Engineer: The target is bacterial 3-hydroxydecyl-(acyl carrier protein) dehydratase.

Target sequence: MFSSDEICQLIPHAGAMCLIDFVEKWDKDSILCTTQTHQKQDNPLLSNGILHTSALIEYGAQAMAVHGALIAKESKEKMQKGYLAALRGIDFYQNAEINSVTSPLVIEATRRLASHGNMIYDFLITSEGENLISGRATVVAIFND

Starting binder: DDGFTKEEKEEIEKAKKEMPEGLSIFQFSYLSILEGLEDLVKKDPSALQQYKNMKKIVDKLVN

Folding the sequences together gives this model.
């Protein structure tokens, strides 16, 4: 388990833009994160006081970034930063005001494929076991010499 | 043989060639999110409001 301070040091997001509170568990294929930052009034993803379901895509992206950073740290590889190159298969299960959800968000990211620094992730975000959003992301690593 | 489909390989190559030097990896990721939502709206117009909401956020973060 990792706290938000430790998580924010793994990714370039800072302050209120670091959206994940905890890494509950992870392995080479997956990561499970939890957070309550969707309830915060200083959430930078608010639009007219509302956190819309589409903003949760960024929560998924941060979970994937944390997963990649943890893998790189453990393996001591020179893999530098990755970026989200494509997003497909987005399903909205609810069009709720997410900032009104009183339970934690649970963010699952699963790496389905990885080859030559290119990766496919599936992500799913739930609260109290109910699906909010899912999707598939293509992530590309940039390597330095 | 690496498990990616032809379509996935094309997406990867396009992203690597089109990554502008002037954008951070962070900003490029946000633009890729918008592109994915645009494609969703073409198939499912009910997603239009979610796209619009995300576009407002991305415009603030990229600019």
């Amino acid at each position: 388990m990792f706290s938000s301070d430790e998580i924010c040091q793994l990714i370039p997001h800072a302050g209120a833009m670091c959206l994940i509170d905890f890494v509950e568990k992870w392995d080479k294929d997956s990561i499970l994160c939890t957070t309550q930052t969707h309830q915060k009034q200083d959430n930078p993803l608010l639009s007219n006081g509302i956190l819309h379901t589409s903003a949760l895509i960024e929560y998924g992206a941060q979970a994937m970034a944390v997963h990649g950073a943890l893998i790189a740290k453990e393996s001591k590889e020179k893999m530098q930063k990755g970026y989200l190159a494509a997003l497909r298969g987005i399903d909205f299960y609810q069009n709720a005001e997410i900032n009104s959800v009183t339970s934690p968000l649970v963010i699952e990211a699963t790496r389905r494929l990885a080859s030559h620094g290119n990766m496919i992730y599936d992500f799913l975000i739930t609260s109290e076991g109910e699906n909010l959003i899912s999707g598939r992301a293509t992530v590309v690593a940039i390597f330095n010499d | 043989d690496d498990g990616f489909t032809k379509e996935e390989k094309e997406e990867i190559e396009k992203a690597k060639k089109e990554m502008p030097e002037g954008l951070s990896i962070f900003q490029f990721s946000y633009l890729s999110i918008l592109e994915g939502l645009e494609d969703l709206v073409k198939k499912d117009p009910s997603a239009l409001q979610q796209y619009k909401n995300m576009k407002k956020i991305v415009d603030k973060l990229v600019n």

Analyst: All structures and changes in binding here are computed predictions, not measurements.

Engineer: Binder K16 hydrogen-bonds to target N118 and touches V140; binder I33 rests against target I57 and L84. Do K to Y at position 16 and I to K at 33 make a better or worse binder?

Analyst: Far worse, as predicted. No reliable bound arrangement emerges, so the new contacts are unknown. A charge among hydrophobic side chains may be costly, but either replacement could be responsible.

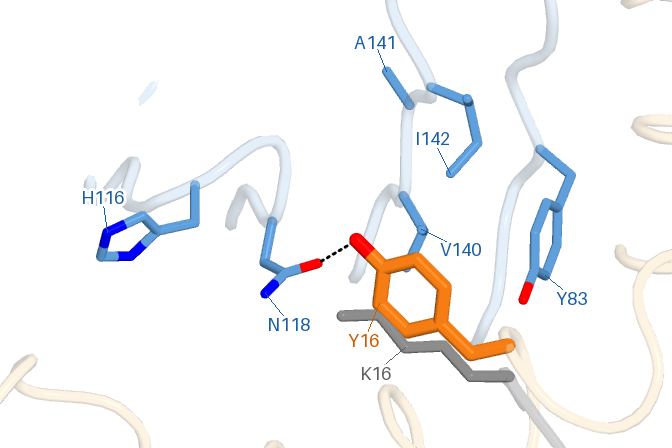
K to Y at position 16, with the old side chain gray, the new orange, and target residues including N118 and V140 blue. Only one of the repeated predictions is pictured each time, with dashes for its possible hydrogen bonds; the text counts only contacts that most of the models share.

Engineer: Binder E7 forms a salt bridge with target R88. Would E to D at position 7 be preferred over the start?

Analyst: No; neither is predicted to bind better. The shorter aspartate hardly reaches R88, suggesting this bridge contributes little.

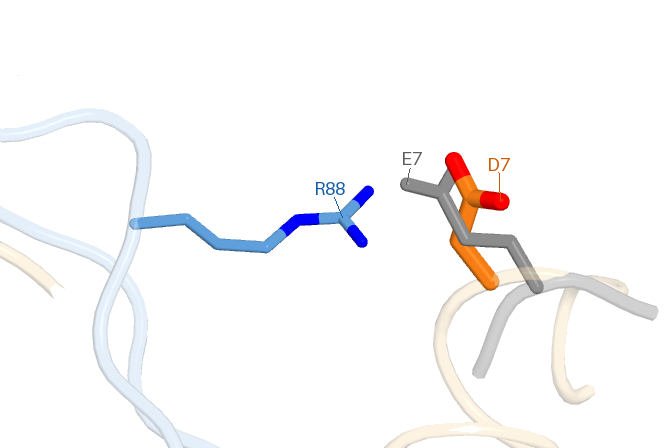
E to D at position 7, beside target R88.

Engineer: Binder F4 nestles among target L113, S115, N118, M119 and I120; binder Q50 hydrogen-bonds to target S54 and N95. Up, down or flat for F to H at position 4 with Q to T at 50?

Analyst: Predicted binding goes sharply down. The binder's placement becomes uncertain. Histidine is more polar and threonine shorter, so either site might suffer.

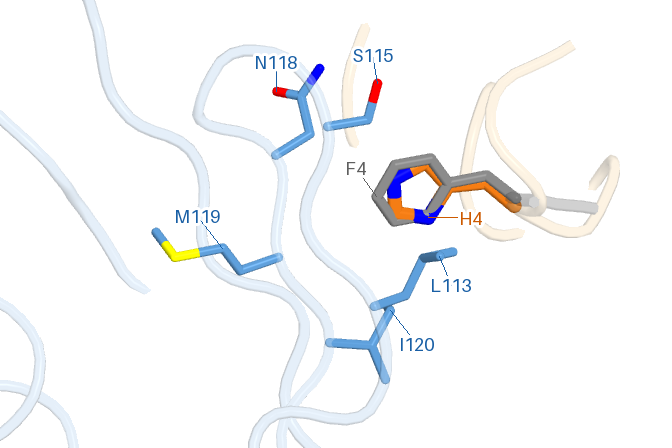
F to H at position 4, among target L113, N118 and I120.

Engineer: Binder I12 touches target N118 and T138, and binder I57 meets target L45. Better or worse with I to K at position 12 and I to F at 57?

Analyst: Much worse in the prediction. Without a dependable complex, burial of the lysine and crowding by the ring are only guesses.

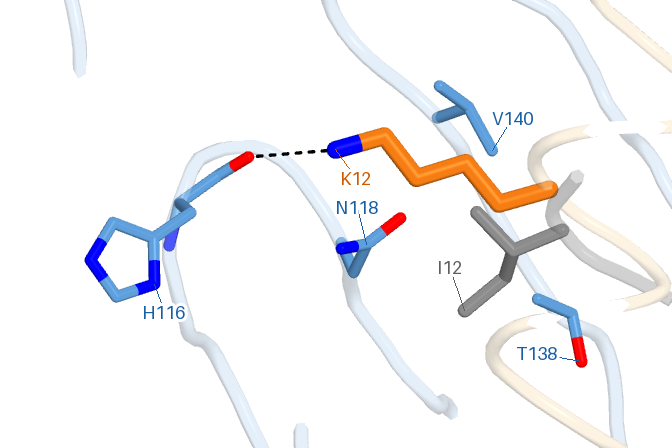
I to K at position 12, near target N118, T138 and V140.

Engineer: Binder E8 lies against target I120, and binder I33 against target I57 and L84. Would E to V at position 8 with I to N at 33 be preferred?

Analyst: No, the start is expected to bind far better. Again no trustworthy arrangement appears. Both polar replacements of I33 accompany large losses, hinting that it needs to stay hydrophobic, though neither is tested alone.

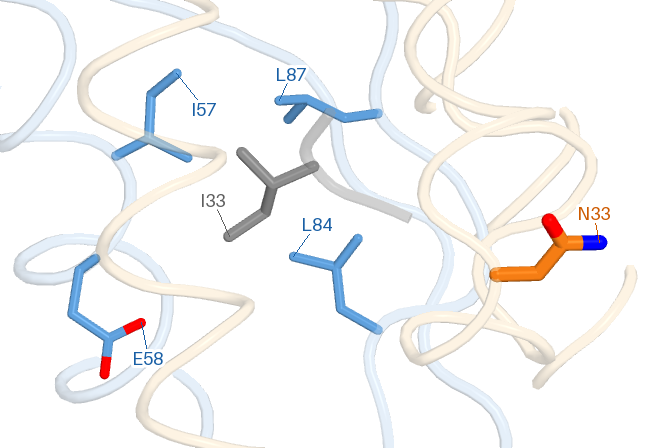
I to N at position 33, laid onto the earlier design's pose, near target I57 and L84.

Engineer: Binder L37 contacts target I57, I90 and F92. Up, down or flat for L to F at position 37?

Analyst: Down, by prediction. The ring meets target S54 instead, and binder Q50 loses a backbone hydrogen bond to that serine. Phenylalanine probably fits the leucine's hydrophobic niche poorly.

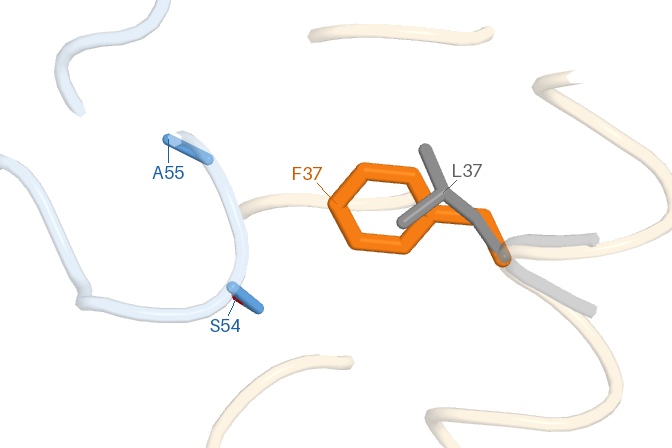
L to F at position 37, near target S54 and A55, with the old binder laid onto the new pose.

Engineer: Binder E11 touches target A86 and pairs with R88. Does E to D at position 11 make a better or worse binder?

Analyst: A better predicted binder, and it carries forward. D11 keeps the A86 contact and the salt bridge, while binder D39 now also pairs with R88. The shorter acid may let the arginine be shared, offsetting contacts lost by binder F4 and S32.

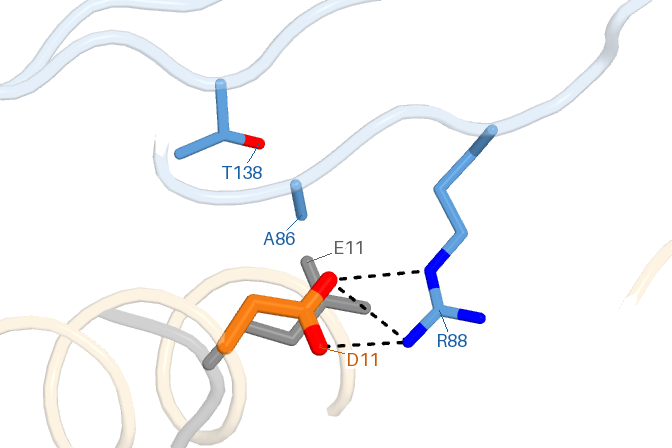
E to D at position 11, beside target A86 and R88.

Engineer: Binder A15 sits against target A85. Would A to F at position 15 be preferred over the best design so far?

Analyst: No, the alanine version is modelled to bind better. The ring reaches target Y83, A85 and V140, but binder K16 loses V140 and binder K60 loses a hydrogen bond to target L46. The bulk may shift the binder.

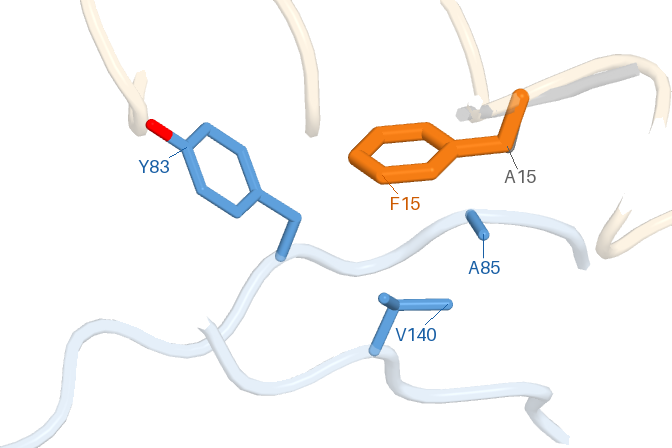
A to F at position 15, near target Y83, A85 and V140.

Engineer: Binder S32 hydrogen-bonds to the backbone of target L84. Up, down or flat for S to F at position 32?

Analyst: Computed binding goes down. F32 lies against target L84 and A85 but has no hydroxyl, and the missing hydrogen bond likely matters.

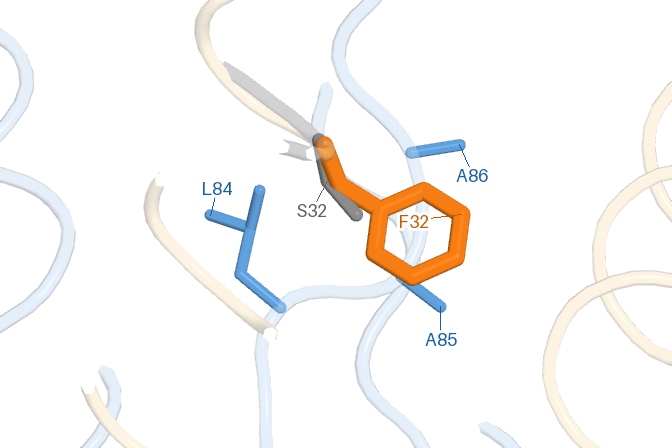
S to F at position 32, beside target L84, A85 and A86.

Engineer: Binder A15 touches target A85, and binder F28 touches target Y83. Better or worse with A to F at position 15 plus F to I at 28?

Analyst: Better, as predicted, and both are kept. F15 covers target Y83, A85 and V140, while I28 still meets Y83. Since F15 alone loses ground, the smaller residue at 28 may make room for it, although I28 could also help independently.

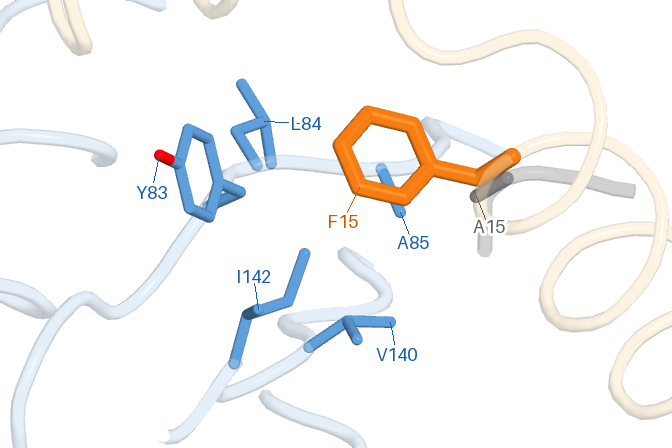
A to F at position 15, among target Y83, A85, V140 and I142.

Engineer: Binder Q50 hydrogen-bonds to target S54 and N95; binder L61 grazes target P44 and L45. Would Q to N at position 50 with L to I at 61 be preferred?

Analyst: No; predicted binding is comparable. N50 keeps its backbone bond to target S54 and its contact with F92, and I61 remains peripheral. Glutamine's other hydrogen bonds appear dispensable here.

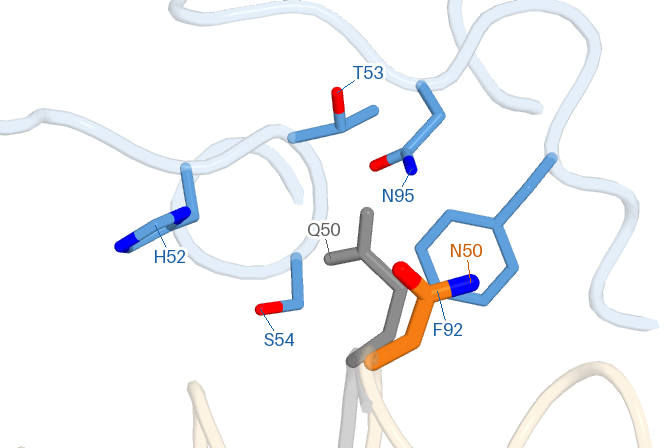
Q to N at position 50, near target S54, F92 and N95.

Engineer: Binder E8 touches target I120 and pairs with R136; binder K16 engages target N118 and V140. Up, down or flat for E to W at position 8 with K to V at 16?

Analyst: Far down in the prediction. W8 spreads across target I120, R136 and T138, while V16 scarcely reaches V140. Losing the salt bridge, the N118 hydrogen bond or both may outweigh the added packing.

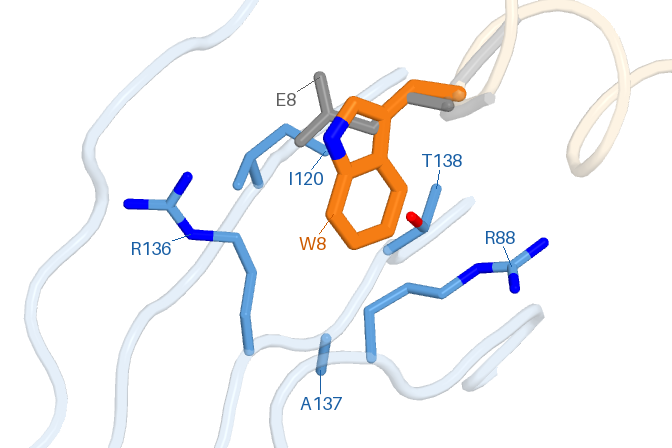
E to W at position 8, beside target I120, R136 and T138.

Engineer: Binder F26 leans on target H13. Better or worse with F to W at position 26?

Analyst: Neither; modelled binding stays comparable, so F26 remains. Tryptophan meets the same histidine, and its larger ring apparently adds little.

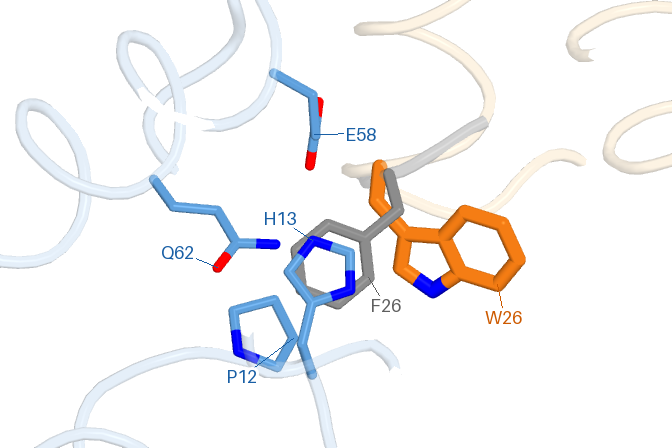
F to W at position 26, near target H13 and E58.

Engineer: Binder D2, in a loop, only brushes target L113 and S115. Would D to N at position 2 be preferred?

Analyst: No; neither is expected to bind better. N2 settles against target S115, but this edge contact seems unimportant.

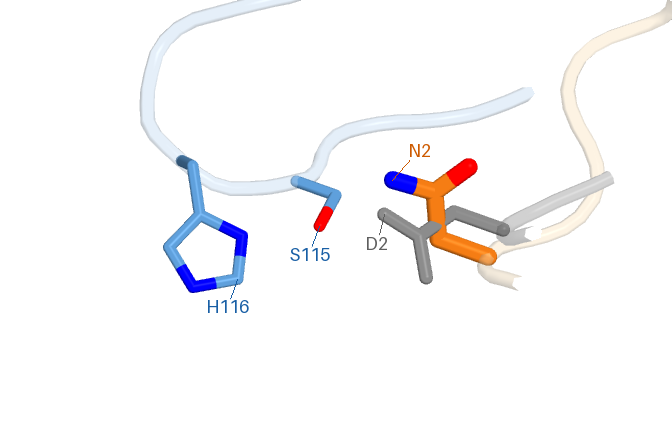
D to N at position 2, beside target S115 and H116.

Engineer: Binder S32 touches target L84 and hydrogen-bonds to its backbone. Up, down or flat for S to T at position 32?

Analyst: Predicted binding goes up, making this the best design so far. T32 retains the bond and contacts target L84, A85 and A86. Its extra methyl probably fills space along the strand without sacrificing the hydroxyl, as phenylalanine does.

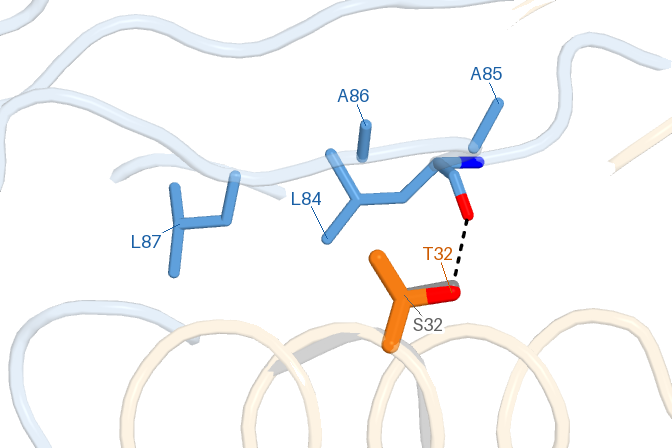
S to T at position 32, along target L84, A85 and A86.

Engineer: Binder Y30 contacts target L45 and E58; binder K60 just skims target L46. Better or worse with Y to L at position 30 and K to R at 60?

Analyst: Better by prediction, and both carry forward. R60 hydrogen-bonds to the backbone of target P44 and L46. L30 makes little contact, but binder F26 takes over target L45 and E58. Either the loop anchoring or the repacking could explain the gain.

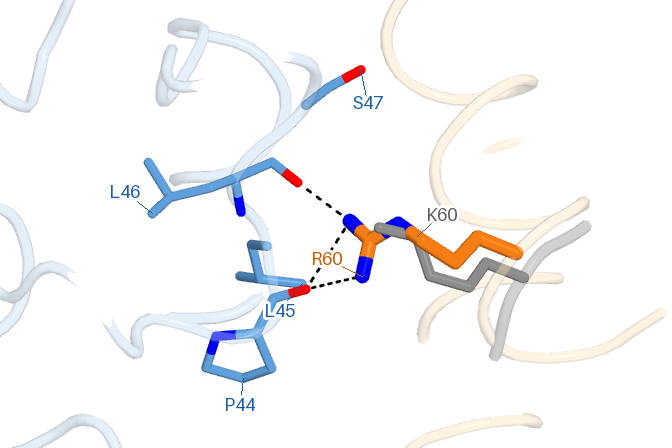
K to R at position 60, beside target P44, L45 and L46.

Engineer: Binder E7 forms a salt bridge with target R88, and binder E8 touches target I120. Would E to M at position 7 with E to K at 8 be preferred?

Analyst: No, the best design so far is predicted to bind far better. M7 still touches R88, but K8 finds no stable partner, and binder K16 loses its bond to target N118. Removing acids and adding a positive charge near target R88 and R136 is probably unfavorable, though the two effects cannot be separated.

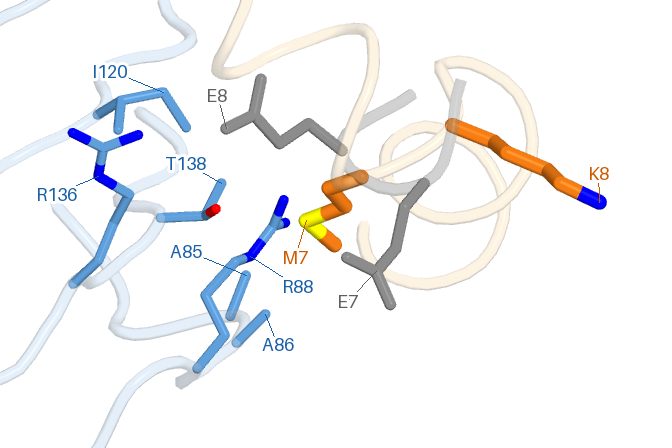
E to M at position 7 and E to K at 8, near target R88, I120 and R136.

Engineer: Which design is best overall?

Analyst: The one carrying D11, F15, I28, L30, T32 and R60, predicted to bind far better than the start: DDGFTKEEKEDIEKFKKEMPEGLSIFQISLLTILEGLEDLVKKDPSALQQYKNMKKIVDRLVN

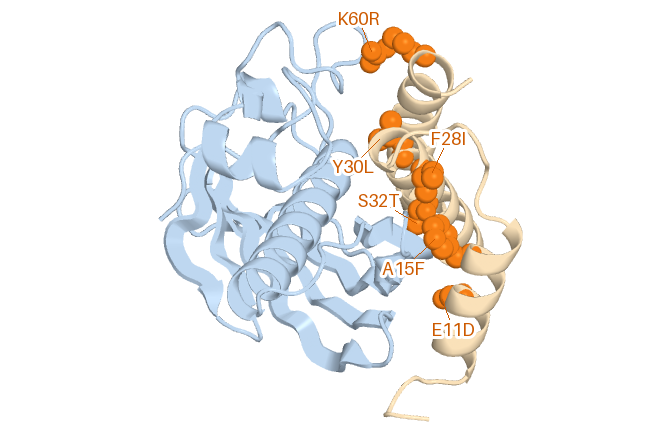
The final complex, with the target pale blue, the binder pale orange and side chains differing from the start as orange spheres.

Engineer: What does this target want from a binder?

Analyst: The predictions favor acids facing target R88 and R136, particularly aspartate at binder position 11. Along the target strand from Y83 to A86, they favor a small hydroxyl-bearing residue, binder T32, and a ring at 15 when paired with the smaller I28. Binder R60, reaching the target's loop backbone, is favored together with L30.

They also support keeping the binder's hydrophobic F4, I12, I33 and L37 and its hydrogen-bonding K16, although only L37 is tested alone. They disfavor phenylalanine at 32 or 37 and, less certainly, polar residues at 33 or lysine at 8 or 12. Extra contact area seems a poor trade when it costs a well-placed polar bond or disturbs neighboring contacts.